Client: What surface of the target does this minibinder cover?

Consultant: The target is a DUF7226 domain-containing protein from Nostocales. The binder lays its first two helices across a largely helical patch of aromatic and aliphatic side chains, bordered by lysine and arginine. All the structures and binding outcomes we discuss are computed predictions, not measurements.

Client: Here is the target: MFFCLFPLFQQTLNTKEINFKLSDESTDFLKKRHKIKILYFIRKILQCQVFYKTFESTLSNGEIPDKNEIIKIILSCNSKLNHKTADRRSSTVRRWIAWILSMISDE

And the 82-residue starting binder: MNSFFMSEADRMLKEVIKDIIQAWKRGGDDIKYLADRFLELAEFMPEEAAKEFAEIVKDVLKELGYPELAKEFEKDFKKNFS

In silico complex, binder last:
């Protein structure tokens, strides 16, 4: 149960290039370079308070918060947003947090 | 003026965005879809950071052979962040 929630097991279908094997030496080098750049980008995303709080909650609870919890986080950071905008942005947050988790899990 | 010089941080961001787009393309996925996801991400950034990020995404799209999409991306960014 717990492991099924964490990786969002759609990765096998959506990340075929991650599953492609290169030569062991080439793969190891590419992974190190790729990891550094990916972690840099992840750090840039997490500088935004909405993403930081959502990621922190995900790590604490072992799963990405549901849509309503993400909307609460968005509104806590910018209470002047209307609910329709917060609803739309919650999908963005969830997608990027899921992407971050998939990058971290892969390495 | 400052388009002549690219900081190390900007260069790294540009390279990672290029890597992400190329991986998406190899998966057979729609590059427009990914560009829209970058546009959405920019909504969470301060105005100056959003402009810098959008410029980098636009430049990468042009370099990878998607000049029409880069033009569309720039238009969409200006519409959303006016």

What happens with serine in place of Asp19 and tyrosine in place of Met45?

Consultant: The calculation favors this variant, so it becomes the template, the design that further changes build on. In the binder's first helix, Ser19 gives up a salt bridge to target Lys37. In the loop after its second helix, Met45 has no steady partner, whereas tyrosine rests against target Ile45 and Cys48 and hydrogen-bonds to the Ile45 backbone. That anchor plausibly outweighs the lost bridge, though the two changes come together.

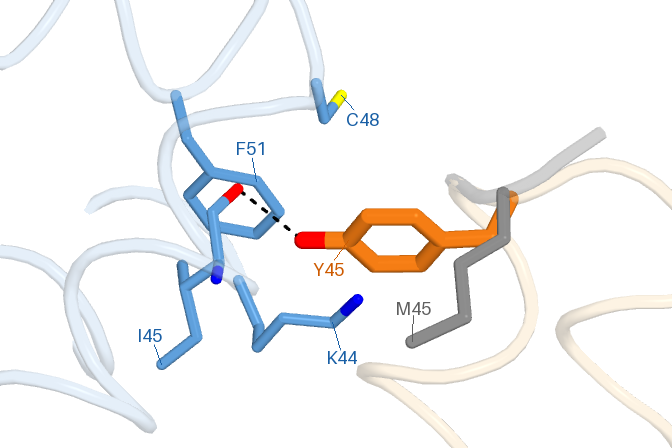
Tyrosine (orange) in place of Met45 (gray), with target Lys44, Ile45, Cys48 and Phe51 in blue. These views use one predicted model apiece and draw its polar contacts as dashes; the text goes by what most predictions agree on, which may be fewer bonds.

Client: And methionine in place of Ile20?

Consultant: The predicted effect is positive, and Met20 joins the template. Isoleucine at this first-helix position touches target Ile38, Phe41 and Trp99; methionine trades Ile38 for Trp96. Its longer, flexible chain probably fits better against the two tryptophans.

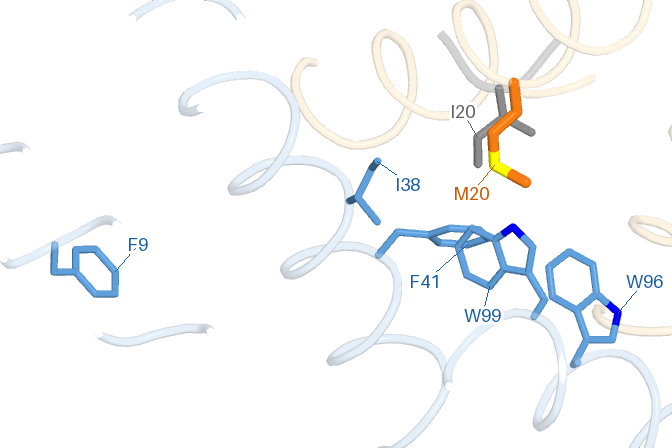
Methionine in place of Ile20, near target Ile38, Phe41, Trp96 and Trp99.

Client: What about tyrosine in place of Phe44 with proline in place of Phe53?

Consultant: That is strongly disfavored, and no reliable bound arrangement emerges. In the template, Phe44 on the second helix sits in a pocket of target Cys48, Val50, Phe51, Arg89, Thr92 and Val93, while Phe53 on the third meets target Phe41. A hydroxyl could crowd the pocket, and proline could break the helix; either might be responsible.

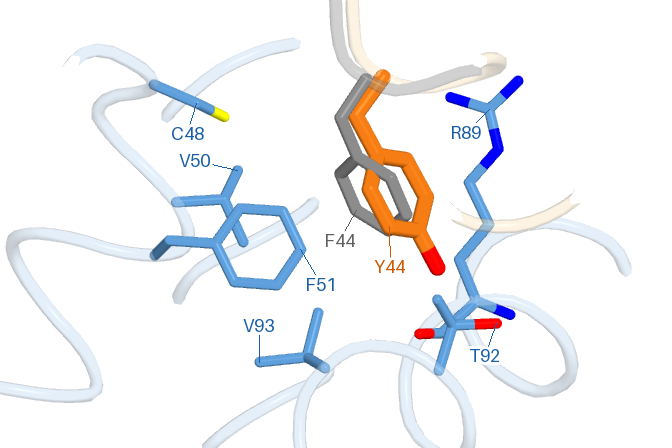
Tyrosine in place of Phe44, laid onto the template's pose among target Cys48, Phe51, Arg89 and Val93.

Client: Valine in place of Ile17?

Consultant: The predicted effect is about neutral, so the template keeps isoleucine. The shorter side chain on the first helix no longer reaches target Phe41, which suggests that this particular contact contributes little.

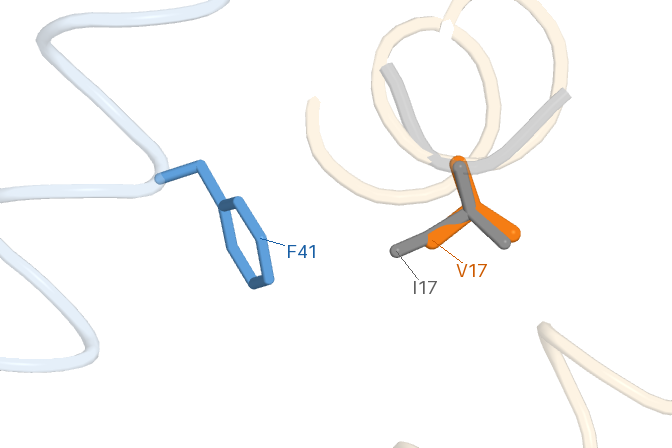
Valine in place of Ile17, beside target Phe41.

Client: How about isoleucine in place of Arg37 and leucine in place of Phe44?

Consultant: This variant is expected to be a much weaker binder, and its position on the target is uncertain. The template's Arg37, on the second helix, lies against target Arg95 and makes a backbone hydrogen bond with Trp96. Leucine may underfill the pocket that phenylalanine occupies, but the two effects cannot be separated.

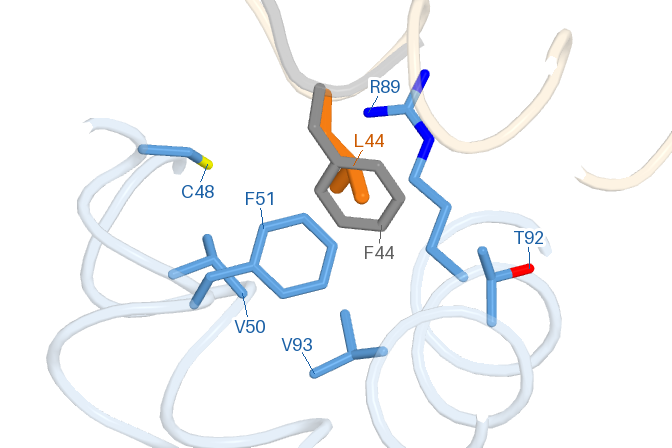
Leucine in place of Phe44, amid target Cys48, Val50, Phe51 and Val93.

Client: Methionine in place of Ala9, together with tyrosine in place of Phe44?

Consultant: The pair is computed to be highly unfavorable, again with no dependable complex. Binder Ala9, on the first helix, normally sits against target Tyr40, where methionine might be too bulky. Tyrosine at binder position 44 is a recurring suspect, though neither variant isolates it.

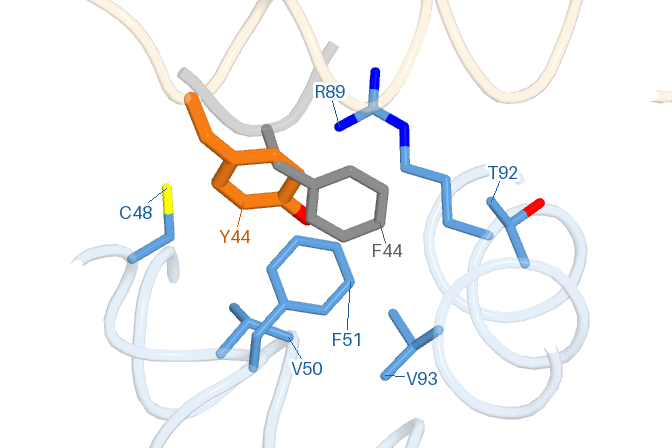
Tyrosine in place of Phe44, with target Val50, Phe51, Thr92 and Val93.

Client: What does methionine in place of Tyr45 do?

Consultant: The predicted effect is strongly negative. Restoring the original loop residue removes the hydrogen bond to the target's Ile45 backbone and the packing against its Ile45, Cys48 and Phe51. Because this change comes alone, it supports tyrosine as the source of the first variant's gain.

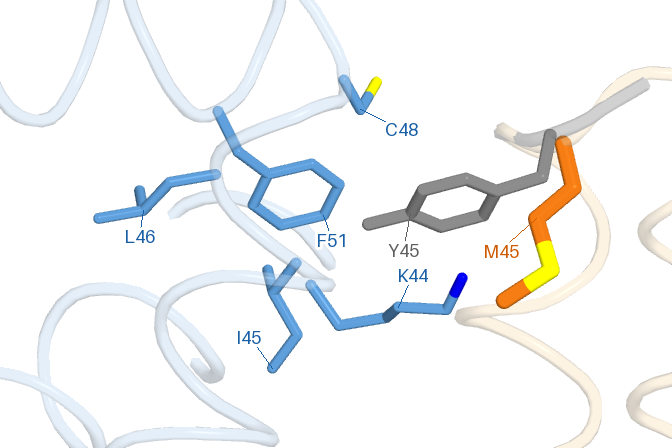
Methionine in place of Tyr45, near target Ile45, Cys48 and Phe51.

Client: And glycine in place of Leu41?

Consultant: The calculation heavily disfavors it and cannot place the binder with confidence. Leucine reaches from the binder's second helix to target Phe41, Ile45, Phe51 and Trp96. Glycine would leave a hole at the center of that hydrophobic patch and may also loosen the helix.

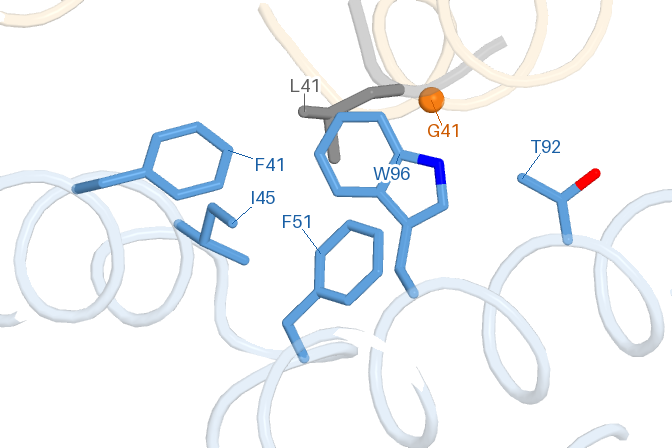
Glycine in place of Leu41, facing target Phe41, Ile45, Phe51 and Trp96.

Client: Suppose we have isoleucine in place of Met12 and methionine in place of Tyr45.

Consultant: A weaker binder is expected. On the first helix, isoleucine keeps Met12's contacts with target Lys37 and Tyr40, so the missing tyrosine anchor is the likely cause. The setback is smaller than with the loop change alone, hinting that isoleucine compensates somewhat, though the contacts do not show how.

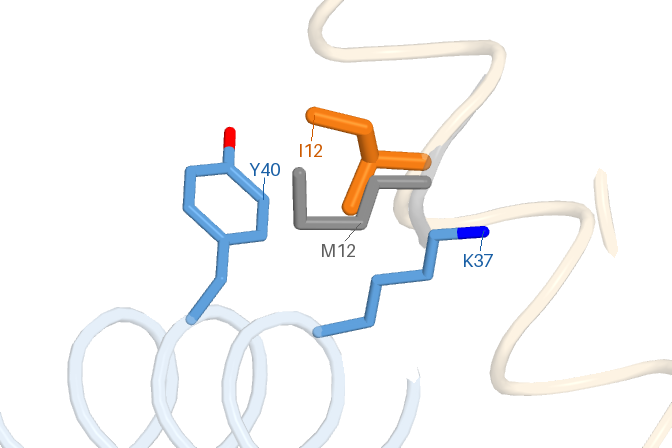
Isoleucine in place of Met12, beside target Lys37 and Tyr40.

Client: Methionine in place of Leu41?

Consultant: It is computed to be unfavorable. Methionine touches the same target residues, Phe41, Ile45, Phe51 and Trp96, so those contacts do not explain the result. Perhaps the compact, branched leucine fits more snugly and gives up less freedom on burial.

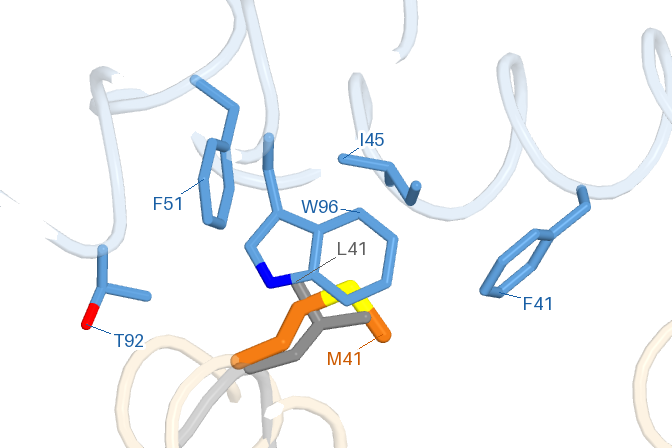
Methionine in place of Leu41, with the template laid onto the variant's pose by target Phe41, Ile45, Phe51 and Trp96.

Client: What of leucine in place of Glu43 and phenylalanine in place of Tyr45?

Consultant: The predicted effect is negative. Leucine on the second helix cannot make glutamate's salt bridges to target Arg88 and Arg89. Phenylalanine loses tyrosine's hydrogen bond and its packing, merely grazing target Lys44, so the hydroxyl may be what holds the ring in position. Either change could account for the decline.

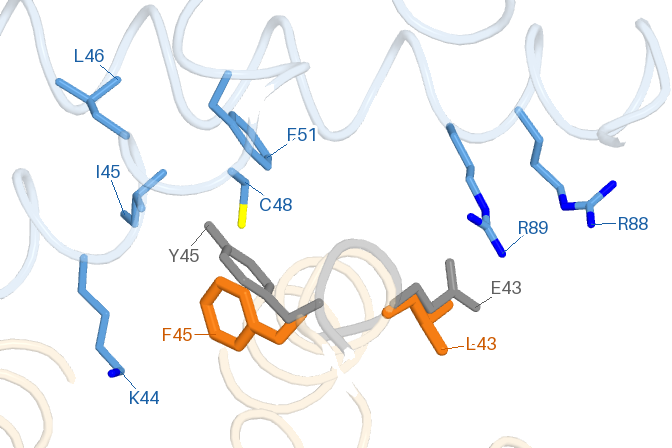
Phenylalanine in place of Tyr45 and leucine in place of Glu43, with target Lys44, Ile45, Arg88 and Arg89.

Client: Arginine in place of Glu40?

Consultant: That change is disfavored by the calculation. Glu40, on the binder's second helix, hydrogen-bonds to target Thr92 and pairs with Arg95. Arginine still touches Thr92 but loses both polar interactions and brings positive charge near target Arg88. New packing of binder Trp24 against target Trp96 and Trp99 apparently does not make up for that.

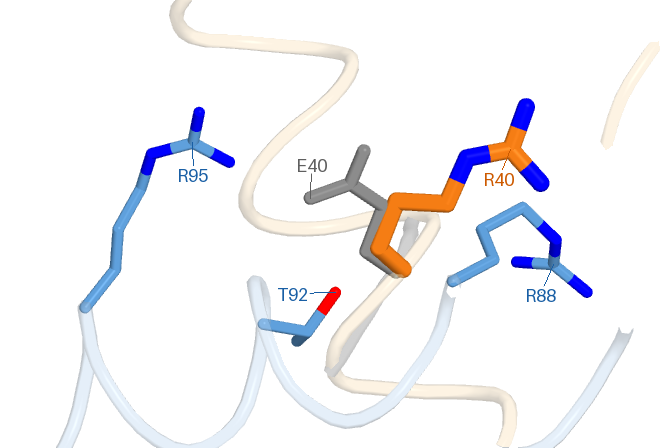
Arginine in place of Glu40, near target Arg88, Thr92 and Arg95.

Client: How do asparagine in place of Tyr33 and valine in place of Phe44 fare?

Consultant: They are expected to give a far weaker binder. Valine retains target Phe51, Arg89 and Thr92 but misses Cys48, Val50 and Val93. On the binder's second helix, Tyr33 only brushes target Arg95, while asparagine hydrogen-bonds to the backbone of target Asn19. Elsewhere, hydrogen bonds form to target His34 and Ser26, and polar links to Lys37 and Thr92 disappear. A partly empty pocket is a plausible cause, but not an isolated one.

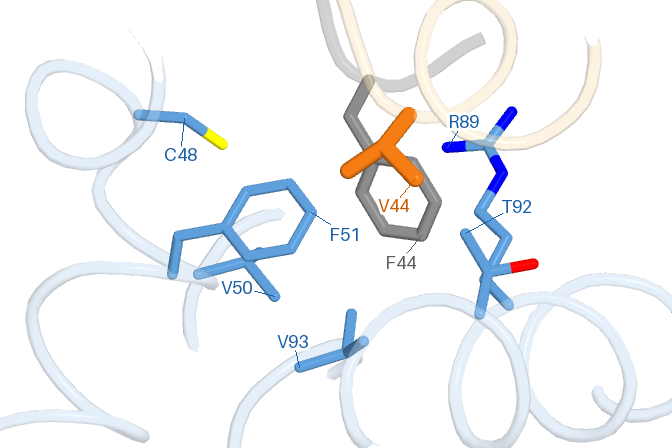
Valine in place of Phe44, among target Cys48, Phe51, Arg89 and Thr92.

Client: And tyrosine in place of Phe44 on its own?

Consultant: It is computed to be very unfavorable. Tyrosine gains a hydrogen bond to the target's Arg89 backbone but loses Val50. The binder shifts, and its Tyr45 stops packing against target Ile45 and Phe51. The pocket seems unable to take the hydroxyl without displacing the binder, which could suffice to explain both earlier variants with this change.

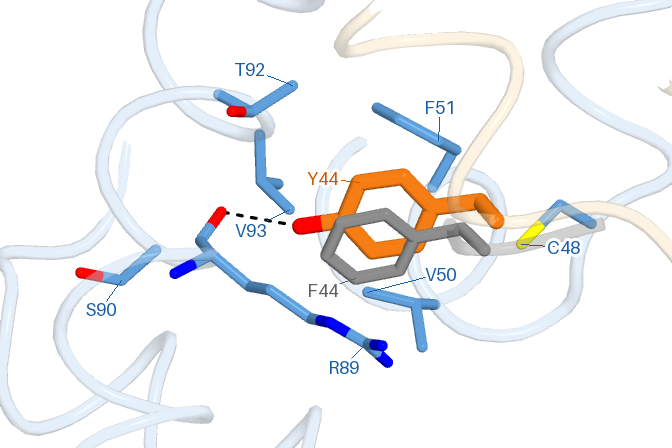
Tyrosine in place of Phe44, with target Cys48, Val50, Phe51, Arg89 and Ser90.

Client: Tyrosine in place of Arg37?

Consultant: The calculation has no clear preference, and arginine stays. Tyrosine removes a positive charge near target Arg95 while preserving the packing there and the backbone hydrogen bond with Trp96. The repulsion may simply be mild, or its relief offset by another cost.

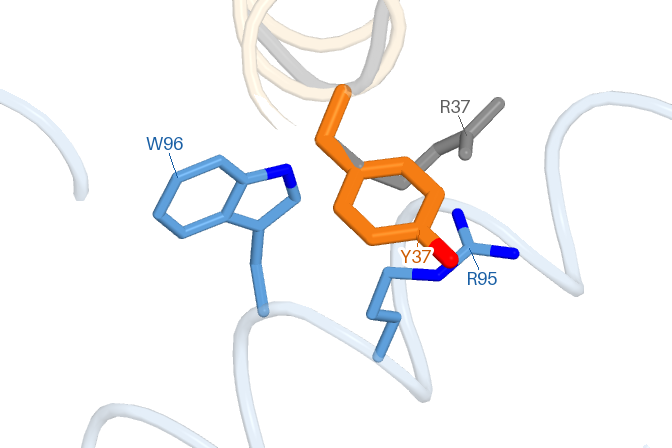
Tyrosine in place of Arg37, beside target Arg95 and Trp96.

Client: What about isoleucine in place of Glu15 and glutamine in place of Glu40?

Consultant: Their predicted effect is negative. Each removes a salt bridge: binder Glu15's, from the first helix to target Lys37, and Glu40's to target Arg95. Their packing and the hydrogen bond to target Thr92 survive, which points to lost charge pairing without showing which bridge matters more.

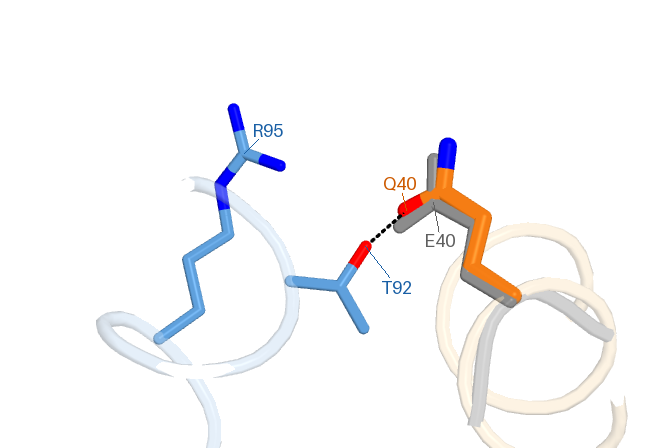
Glutamine in place of Glu40, near target Thr92 and Arg95.

Client: And valine in place of Leu13 with aspartate in place of Glu15?

Consultant: This variant is expected to be a stronger binder, and both first-helix changes enter the template. Valine keeps leucine's contact with target Phe41 and adds Tyr40, while aspartate preserves the salt bridge to Lys37. The binder shifts, taking its Ile17, Met20 and Leu41 off target Phe41. Shorter side chains may let the helix settle more comfortably, but neither change can be credited alone.

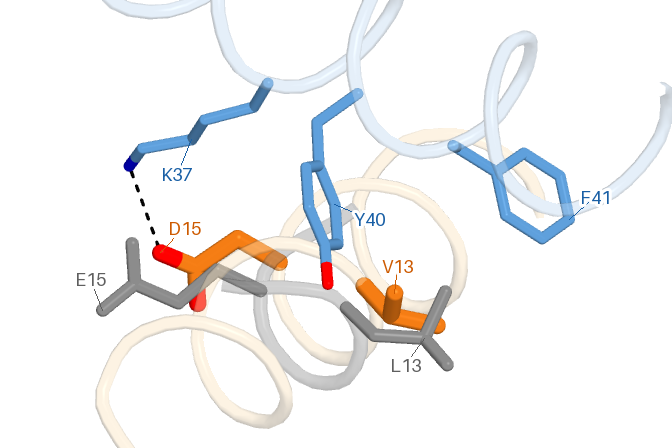
Valine in place of Leu13 and aspartate in place of Glu15, with target Lys37, Tyr40 and Phe41.

Client: Which design comes out best overall?

Consultant: That latest template, carrying Val13, Asp15, Ser19, Met20 and Tyr45. The calculation strongly favors it over the start and models its interface with confidence. Its sequence is: MNSFFMSEADRMVKDVIKSMIQAWKRGGDDIKYLADRFLELAEFYPEEAAKEFAEIVKDVLKELGYPELAKEFEKDFKKNFS

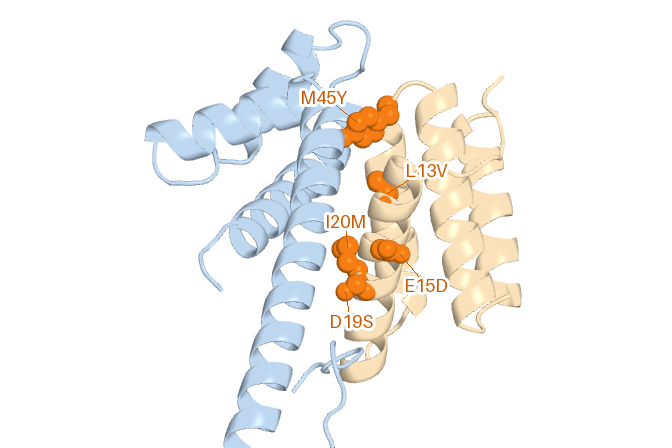
The whole final complex, with the target pale blue, the binder pale orange and side chains that differ from the start as orange spheres.

Client: So what does this target want from a binder?

Consultant: The predictions favor a closely fitted hydrophobic center. On the binder, that means phenylalanine at 44 for the pocket around target Val50 and Val93, leucine at 41 against target Ile45, Phe51 and Trp96, and methionine at 20 against target Trp96 and Trp99. Tyrosine at binder position 45 adds both ring packing and a hydrogen bond to the target's backbone.

Around that center, they favor acidic residues at binder positions 15, 40 and 43, facing target Lys37, Arg95 and Arg88 respectively; the evidence is most direct for 40. Nonpolar side chains along the first helix cover target Tyr40 and Phe41, with binder Val13 favored in combination with Asp15. Binder positions 17 and 37 show some latitude.

The predictions argue against adding a hydroxyl to binder Phe44, and probably against shrinking it. They also disfavor glycine or methionine at 41, positive charge at 40, and giving up the tyrosine at 45.